Substitutions in a nanobody against a Cronobacter peptidoglycan-binding domain

A tyrosine in a target loop lies among several nonpolar side chains of the nanobody, at a site that also spans helices bearing leucines and basic residues. The target is a peptidoglycan-binding domain-containing protein from Cronobacter, possibly a single domain of it.

Target sequence: MRHYHKPRIFRLSGSVGACSSNNSEDVAKIQENIIEAGYSRKTGRSIKRDDKCSADTIEAIRWYQRLLNISVTGLCQSHGYLVC

Starting nanobody: EVQLVESGGGLVEAGGSLRLSCVASGLTSDDFVMAWFRQVPGQEREFVSHILWSDGDTYYADSVKGRFTISRDNAKNAMYLQMNELKPDDTAVYYCAALTYPDDDEGYYIPKLFWGQGTQVTVSS

Predicted structure:
Amino acid sequence: MRHYHKPRIFRLSGSVGACSSNNSEDVAKIQENIIEAGYSRKTGRSIKRDDKCSADTIEAIRWYQRLLNISVTGLCQSHGYLVC
Amino acid sequence: EVQLVESGGGLVEAGGSLRLSCVASGLTSDDFVMAWFRQVPGQEREFVSHILWSDGDTYYADSVKGRFTISRDNAKNAMYLQMNELKPDDTAVYYCAALTYPDDDEGYYIPKLFWGQGTQVTVSS
């Protein structure tokens, strides 16, 4: 089933990643974007929509950064809509 | 094919002003974000400001709040950065960036990030 979805445009209140504030709402937004970019299909790995910045989420952030061809840090800065 | 072309860089004295422009081509919808980044040699690119194209919502890095203003002209597909009260620390190559989400690869929203070639801004003391 396909549903229409405009890319979610959001602001982070803080950084997400290792040694970051990891506000649960920010983590959830990051997880949703990664899942909607096809993480599971493209990697065979999964992450949960659990609002926790676990090691799995940090690795998924690295995948997303590679997808964007930017520095692969596992850390998303609070830059508004341009994650990382 | 999306292309971004920056212009307006140059040499300016501290306290002065400069206006950067970025003209985009190849964008086919309004569901993208445009942004300015800057880079000093030997350092990573630093976020400056962005604007959500659909509604004009803006965001600024703390280091430029109150001095820089981002804006857009939908008719020209152009984004601007008005830089006031310039400081030597603002010296950098300024890059225009666009973040798009092309429609659907089997229902997935795959982001794509485009960069311009950069324009040099030099602020002398």

All structures and binding effects here come from computed models of the complex, not from measurement. Numbering is sequential along each chain, without an antibody scheme.

That tyrosine, Tyr81, and neighboring target residues Ile9, Arg11, His79 and Leu82 meet the nanobody's three binding loops (CDR1 to CDR3) and its framework. CDR3 also reaches the target's helices, from Glu36 to Arg41 and from Tyr64 to Leu68. Each mutant is compared with the reference, the best design so far, and every substitution is in the nanobody.

1. Applied together, Leu52 to Ile, Asp105 to Asn and Leu113 to Asp are predicted to be highly detrimental to binding. In the reference, Leu52 of CDR2 rests on target Ile9 and Tyr81, while in CDR3 Asp105 grazes target Arg41 and Leu113 grazes target Leu68, Ile70 and Leu82. The mutant has no reliable pose. A charge beside that nonpolar patch may be costly, but the three effects cannot be separated.

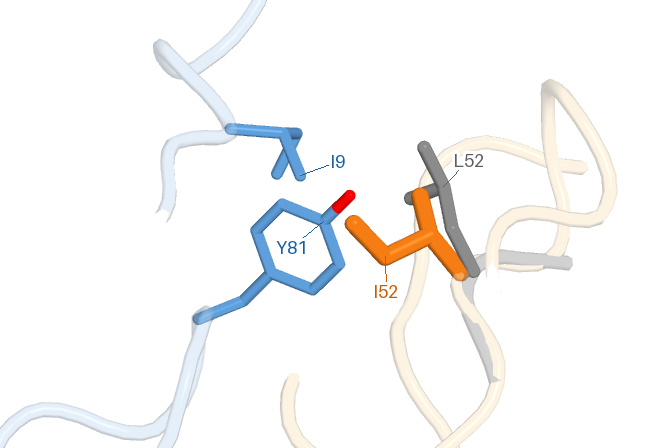
Leu52 to Ile, overlaid on the earlier pose near target Ile9 and Tyr81, with the old side chain gray, the new one orange and target residues blue. In every panel, a dashed line is a polar contact in that particular model; the text goes by what most predictions agree on, which may be fewer bonds.

2. The Tyr101 to Ile mutant is predicted to bind better and becomes the reference. This CDR3 tyrosine lies against target Pro7 and Ile9; isoleucine keeps only Ile9, and nanobody His50 gains contact with target Arg11. A compact aliphatic group may fit this loop more comfortably than a ring.

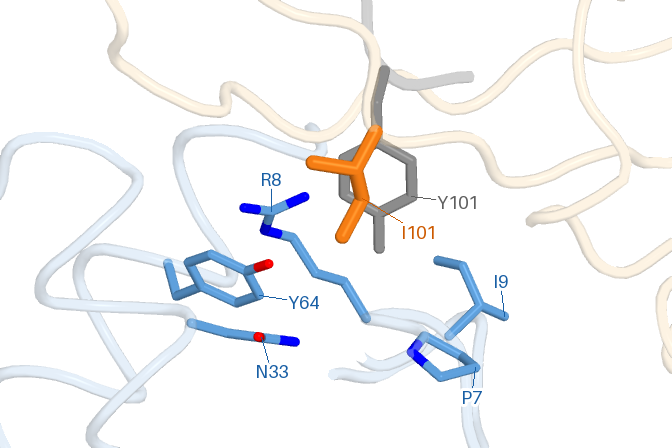
Tyr101 to Ile, with target Pro7, Arg8 and Ile9.

3. Under Pro111 to Phe, predicted binding is far worse. The CDR3 proline nestles against target Tyr64, Leu67 and Leu68, whereas the mutant cannot be placed with confidence. Phenylalanine may be too large, or the loop may need proline's constrained backbone.

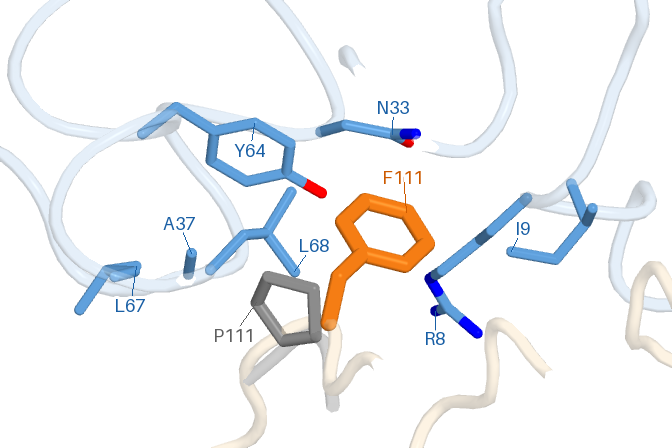
Pro111 to Phe, overlaid on the earlier pose, with target Tyr64, Leu67 and Leu68.

4. The expectation for Tyr109 to Gln is stronger binding, and the substitution is carried forward. Both residues pack against target Glu36 and form a backbone-to-backbone hydrogen bond with it from CDR3. Glutamine also reaches target Arg8, which gains a backbone hydrogen bond with nanobody Ile101 and a salt bridge with nanobody Asp103. The slimmer, polar side chain apparently lets the arginine settle against the loop.

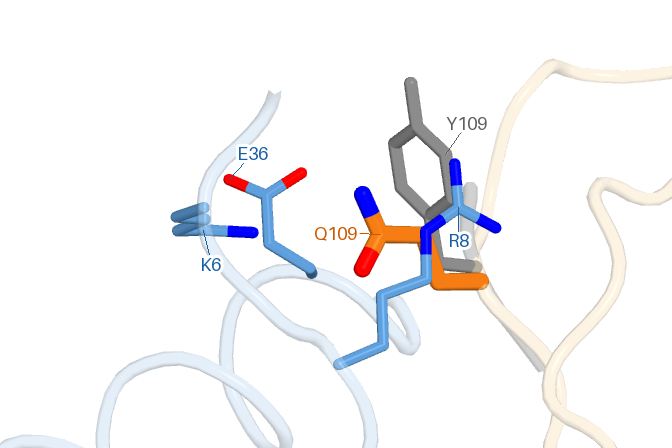
Tyr109 to Gln, with target Lys6, Arg8 and Glu36.

5. Carrying Thr58 to Ser, the nanobody roughly matches the reference in predicted binding, and threonine stays. Either CDR2 residue only brushes target Arg11, so the lost methyl group seems to matter little.

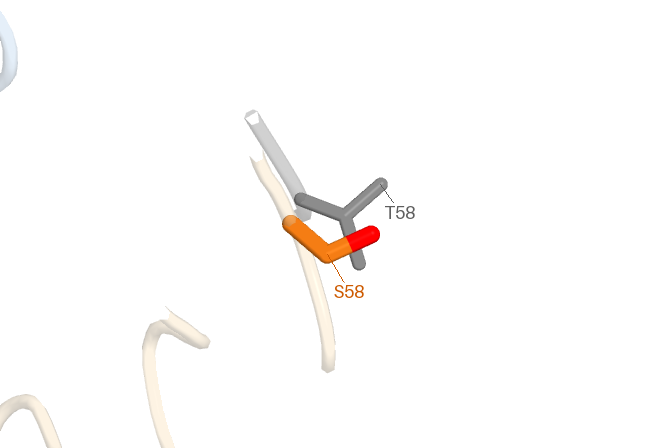
Thr58 to Ser, with no target residue close enough to be drawn.

6. Under Pro111 to Leu, predicted affinity falls steeply. Proline's packing on target Tyr64, Leu67 and Leu68 gives way to an uncertain pose. Leucine is nonpolar and smaller than phenylalanine, which suggests that hydrophobicity alone does not satisfy this position.

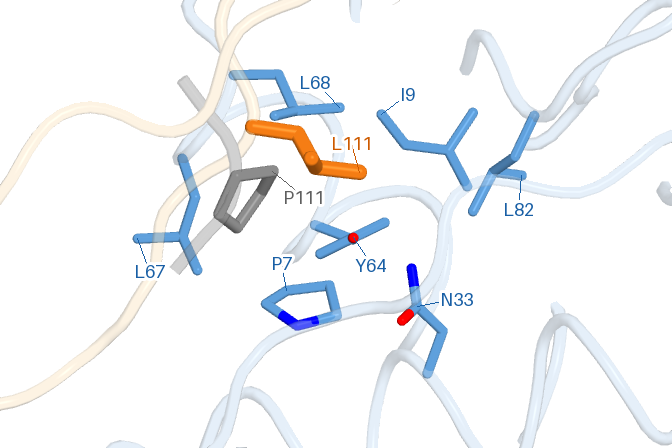
Pro111 to Leu, with target Tyr64, Leu67 and Leu68.

7. Applied to the reference, Ile110 to Pro is predicted to be very harmful to binding. The CDR3 isoleucine contacts target Ala37, and no dependable arrangement emerges without it. A second proline beside Pro111 may distort the stretch that holds target Glu36 by its backbone.

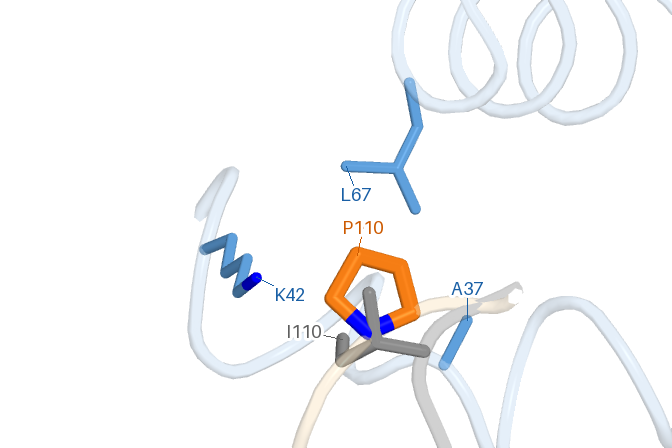
Ile110 to Pro, with target Ala37, Lys42 and Leu67.

8. The Leu113 to Val mutant is computed to bind far worse and is dropped. Leucine only skims target Leu68, Ile70 and Leu82, yet shortening it leaves no credible pose. Such light contacts do not explain the loss; leucine may help shape CDR3.

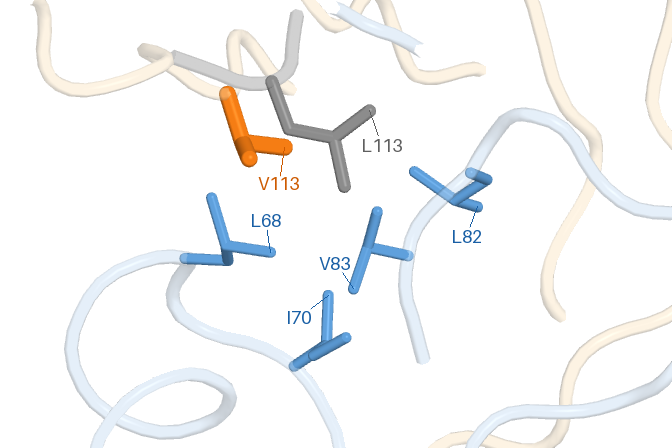
Leu113 to Val, with target Leu68, Ile70 and Leu82.

9. Under Pro111 to Lys, modelled binding is much poorer, with no convincing placement on the target. Lysine offers a flexible, charged chain to target Tyr64, Leu67 and Leu68. Aromatic, aliphatic and basic replacements all fare alike, pointing to proline's compact shape or rigidity as the requirement.

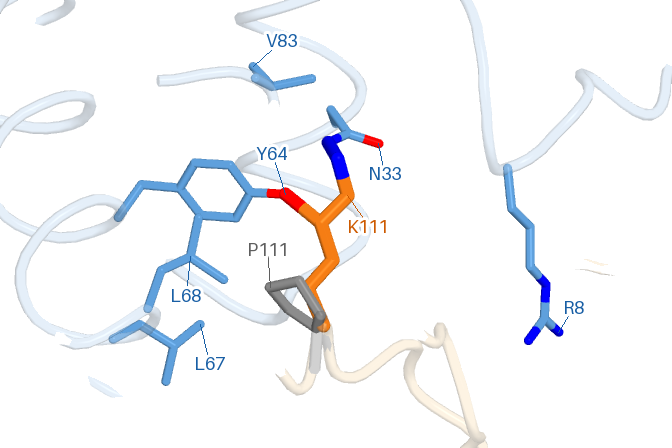
Pro111 to Lys, with target Tyr64, Leu67 and Leu68.

10. The forecast for Phe32 to Tyr is weaker binding, so phenylalanine stays. Both CDR1 rings lie just within reach of target Ile9, and the contacts do not reveal why the added hydroxyl is unfavorable.

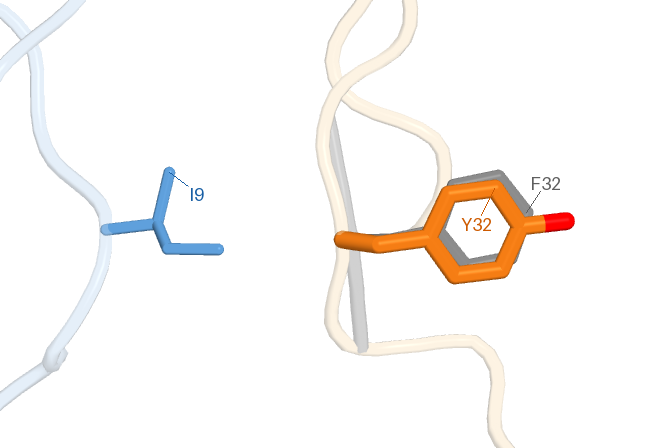
Phe32 to Tyr, with target Ile9.

11. Carrying Phe32 to Tyr, Pro102 to Phe and Gln109 to Tyr, the nanobody underperforms the reference in predicted binding. Positions 32 and 102 lose their faint contacts with target Ile9 and Arg8, respectively. Tyr109 keeps its hold on target Glu36 but lies along His5, Lys6 and Pro7 instead of Arg8, which loses its bonds to nanobody Ile101 and Asp103. This fits mutant 4 in reverse, although Phe32 to Tyr is also unfavorable alone.

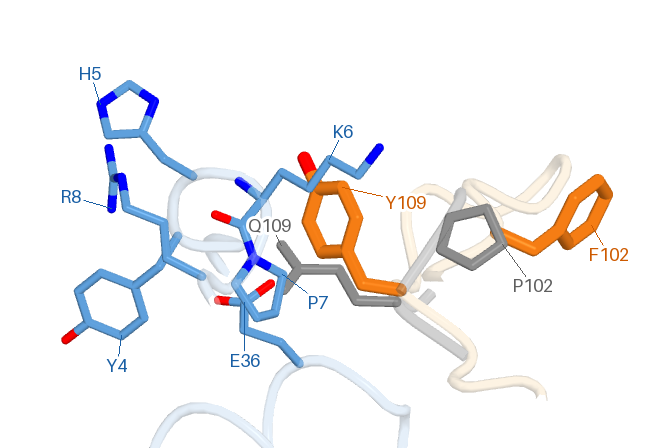
Gln109 to Tyr and Pro102 to Phe, with target His5, Lys6, Pro7, Arg8 and Glu36.

12. Under Asp57 to Pro, predicted affinity goes down. The CDR2 aspartate forms a salt bridge with target Arg11, while proline makes no lasting contact. The lost charge pair is the likely cause, though proline may also strain the loop.

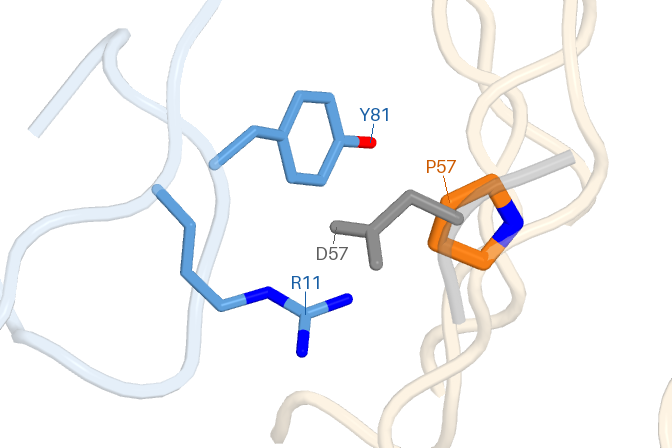
Asp57 to Pro, with target Arg11 and Tyr81.

13. Applied to the reference, Asp31 to Pro is predicted to be severely detrimental to binding. The CDR1 aspartate only grazes target Ile9, yet the mutant has no trustworthy pose. That contact explains little; proline may force an unsuitable backbone shape.

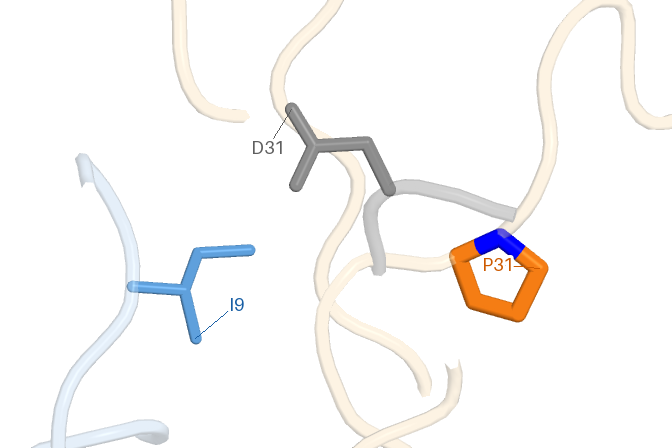
Asp31 to Pro, overlaid on the earlier pose, with target Ile9.

14. The mutant combining His50 to Trp, Leu99 to Ile and Pro102 to Val is predicted to bind better and becomes the reference. In CDR2, tryptophan retains histidine's packing on target Arg11 and Tyr81 and adds a hydrogen bond to the backbone of target His79, as befits a broad ring with a donor nitrogen. In CDR3, Ile99 keeps target Leu82 but loses Tyr81, and Val102 gives up proline's light touch on target Arg8. Nanobody Asp31 now packs on target Pro7 and Arg8 and bonds to the backbone of Arg8. Meanwhile, nanobody Ile101 and Asp103 lose their bonds to that arginine, and Tyr59 leaves target Arg11. No single substitution can be credited.

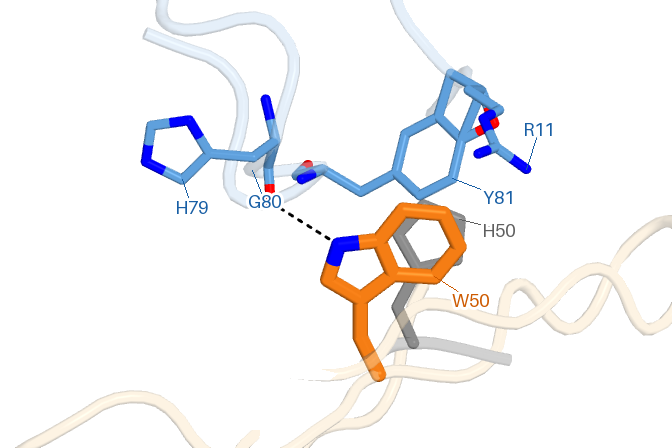
His50 to Trp, with target Arg11, His79, Gly80 and Tyr81.

15. Under Glu106 to Gly, predicted binding is worse. The CDR3 glutamate forms a salt bridge with target Arg41, and glycine makes no steady contact. Lost charge complementarity is a plausible reason, perhaps compounded by a looser loop.

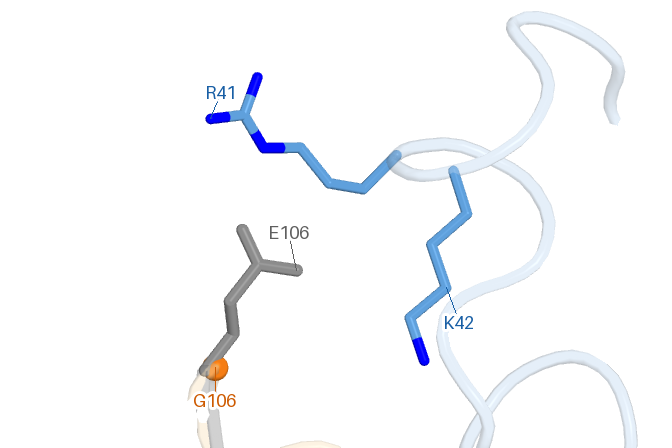
Glu106 to Gly, with target Arg41 and Lys42.

16. The expectation for Lys112 to Met is weaker binding, and lysine is retained. Both CDR3 side chains only brush target Leu68, but nanobody Ile110 loses its packing on target Leu67. The effect may therefore be indirect, through a shift of the loop.

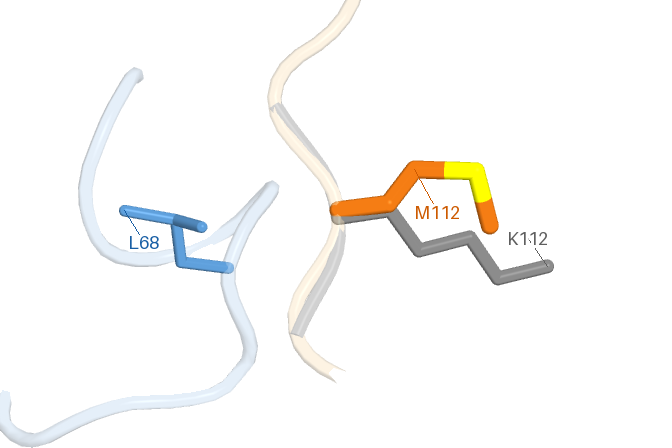
Lys112 to Met, with target Leu68.

17. Carrying Gln109 to Tyr alone, the nanobody falls far below the reference in predicted binding. The backbone bond to target Glu36 survives, but glutamine's hydrogen bond to target Arg8 is traded for packing on His5, Lys6 and Pro7. Nanobody Asp31 loses target Pro7 and its bonds to the backbone of Arg8 and Ile9. New contacts, from nanobody Ile101 to target Lys6 and framework Phe47 to target His79, do not compensate. As in mutants 4 and 11, tyrosine seems to disfavor the polar network around target Arg8.

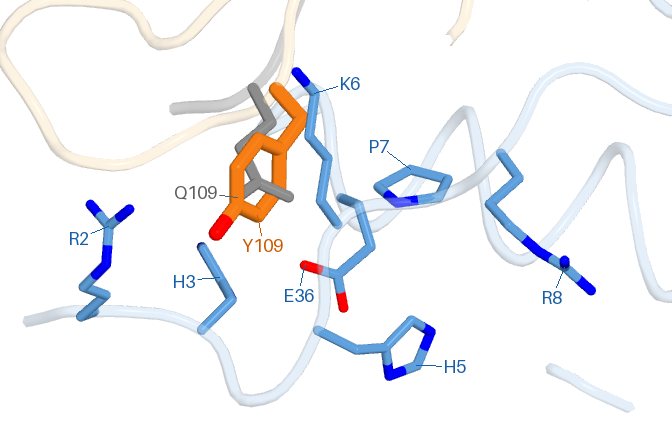
Gln109 to Tyr, with target His5, Lys6, Pro7, Arg8 and Glu36.

The best design overall is mutant 14, predicted to bind far better than the starting nanobody, with a confidently modelled interface. It carries His50 to Trp, Leu99 to Ile, Tyr101 to Ile, Pro102 to Val and Tyr109 to Gln.

Final nanobody: EVQLVESGGGLVEAGGSLRLSCVASGLTSDDFVMAWFRQVPGQEREFVSWILWSDGDTYYADSVKGRFTISRDNAKNAMYLQMNELKPDDTAVYYCAAITIVDDDEGYQIPKLFWGQGTQVTVSS

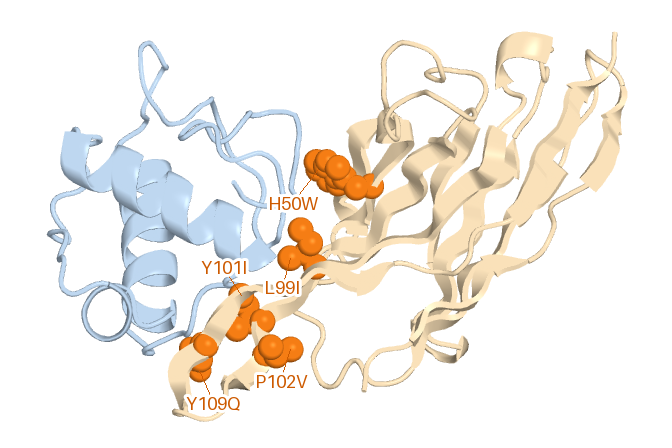
The whole final complex, with the target pale blue, the nanobody pale orange and side chains that differ from the start as orange spheres.

For this target, the predictions favor nonpolar packing combined with well-placed polar partners. Nanobody Val33, Trp50, Leu52, Ile99 and Ile101 cover target Ile9, Tyr81 and Leu82, with isoleucine preferred to tyrosine at 101. Nanobody Pro111 fits against target Tyr64, Leu67 and Leu68, supported by Ile110, while Tyr108 lies across target Ala37, Gly38, Arg41 and Lys42. Acidic side chains at 57, 104 and 106 pair with target Arg11, Lys42 and Arg41, respectively. Target Arg8 is best served by glutamine at 109, which also holds the backbone of Glu36, and by aspartate at 31.

The predictions disfavor replacing Pro111, introducing proline at 31, 57 or 110, removing the acid at 106, and placing tyrosine at 32 or 109. They also favor keeping Lys112 and Leu113, although both hardly touch the target.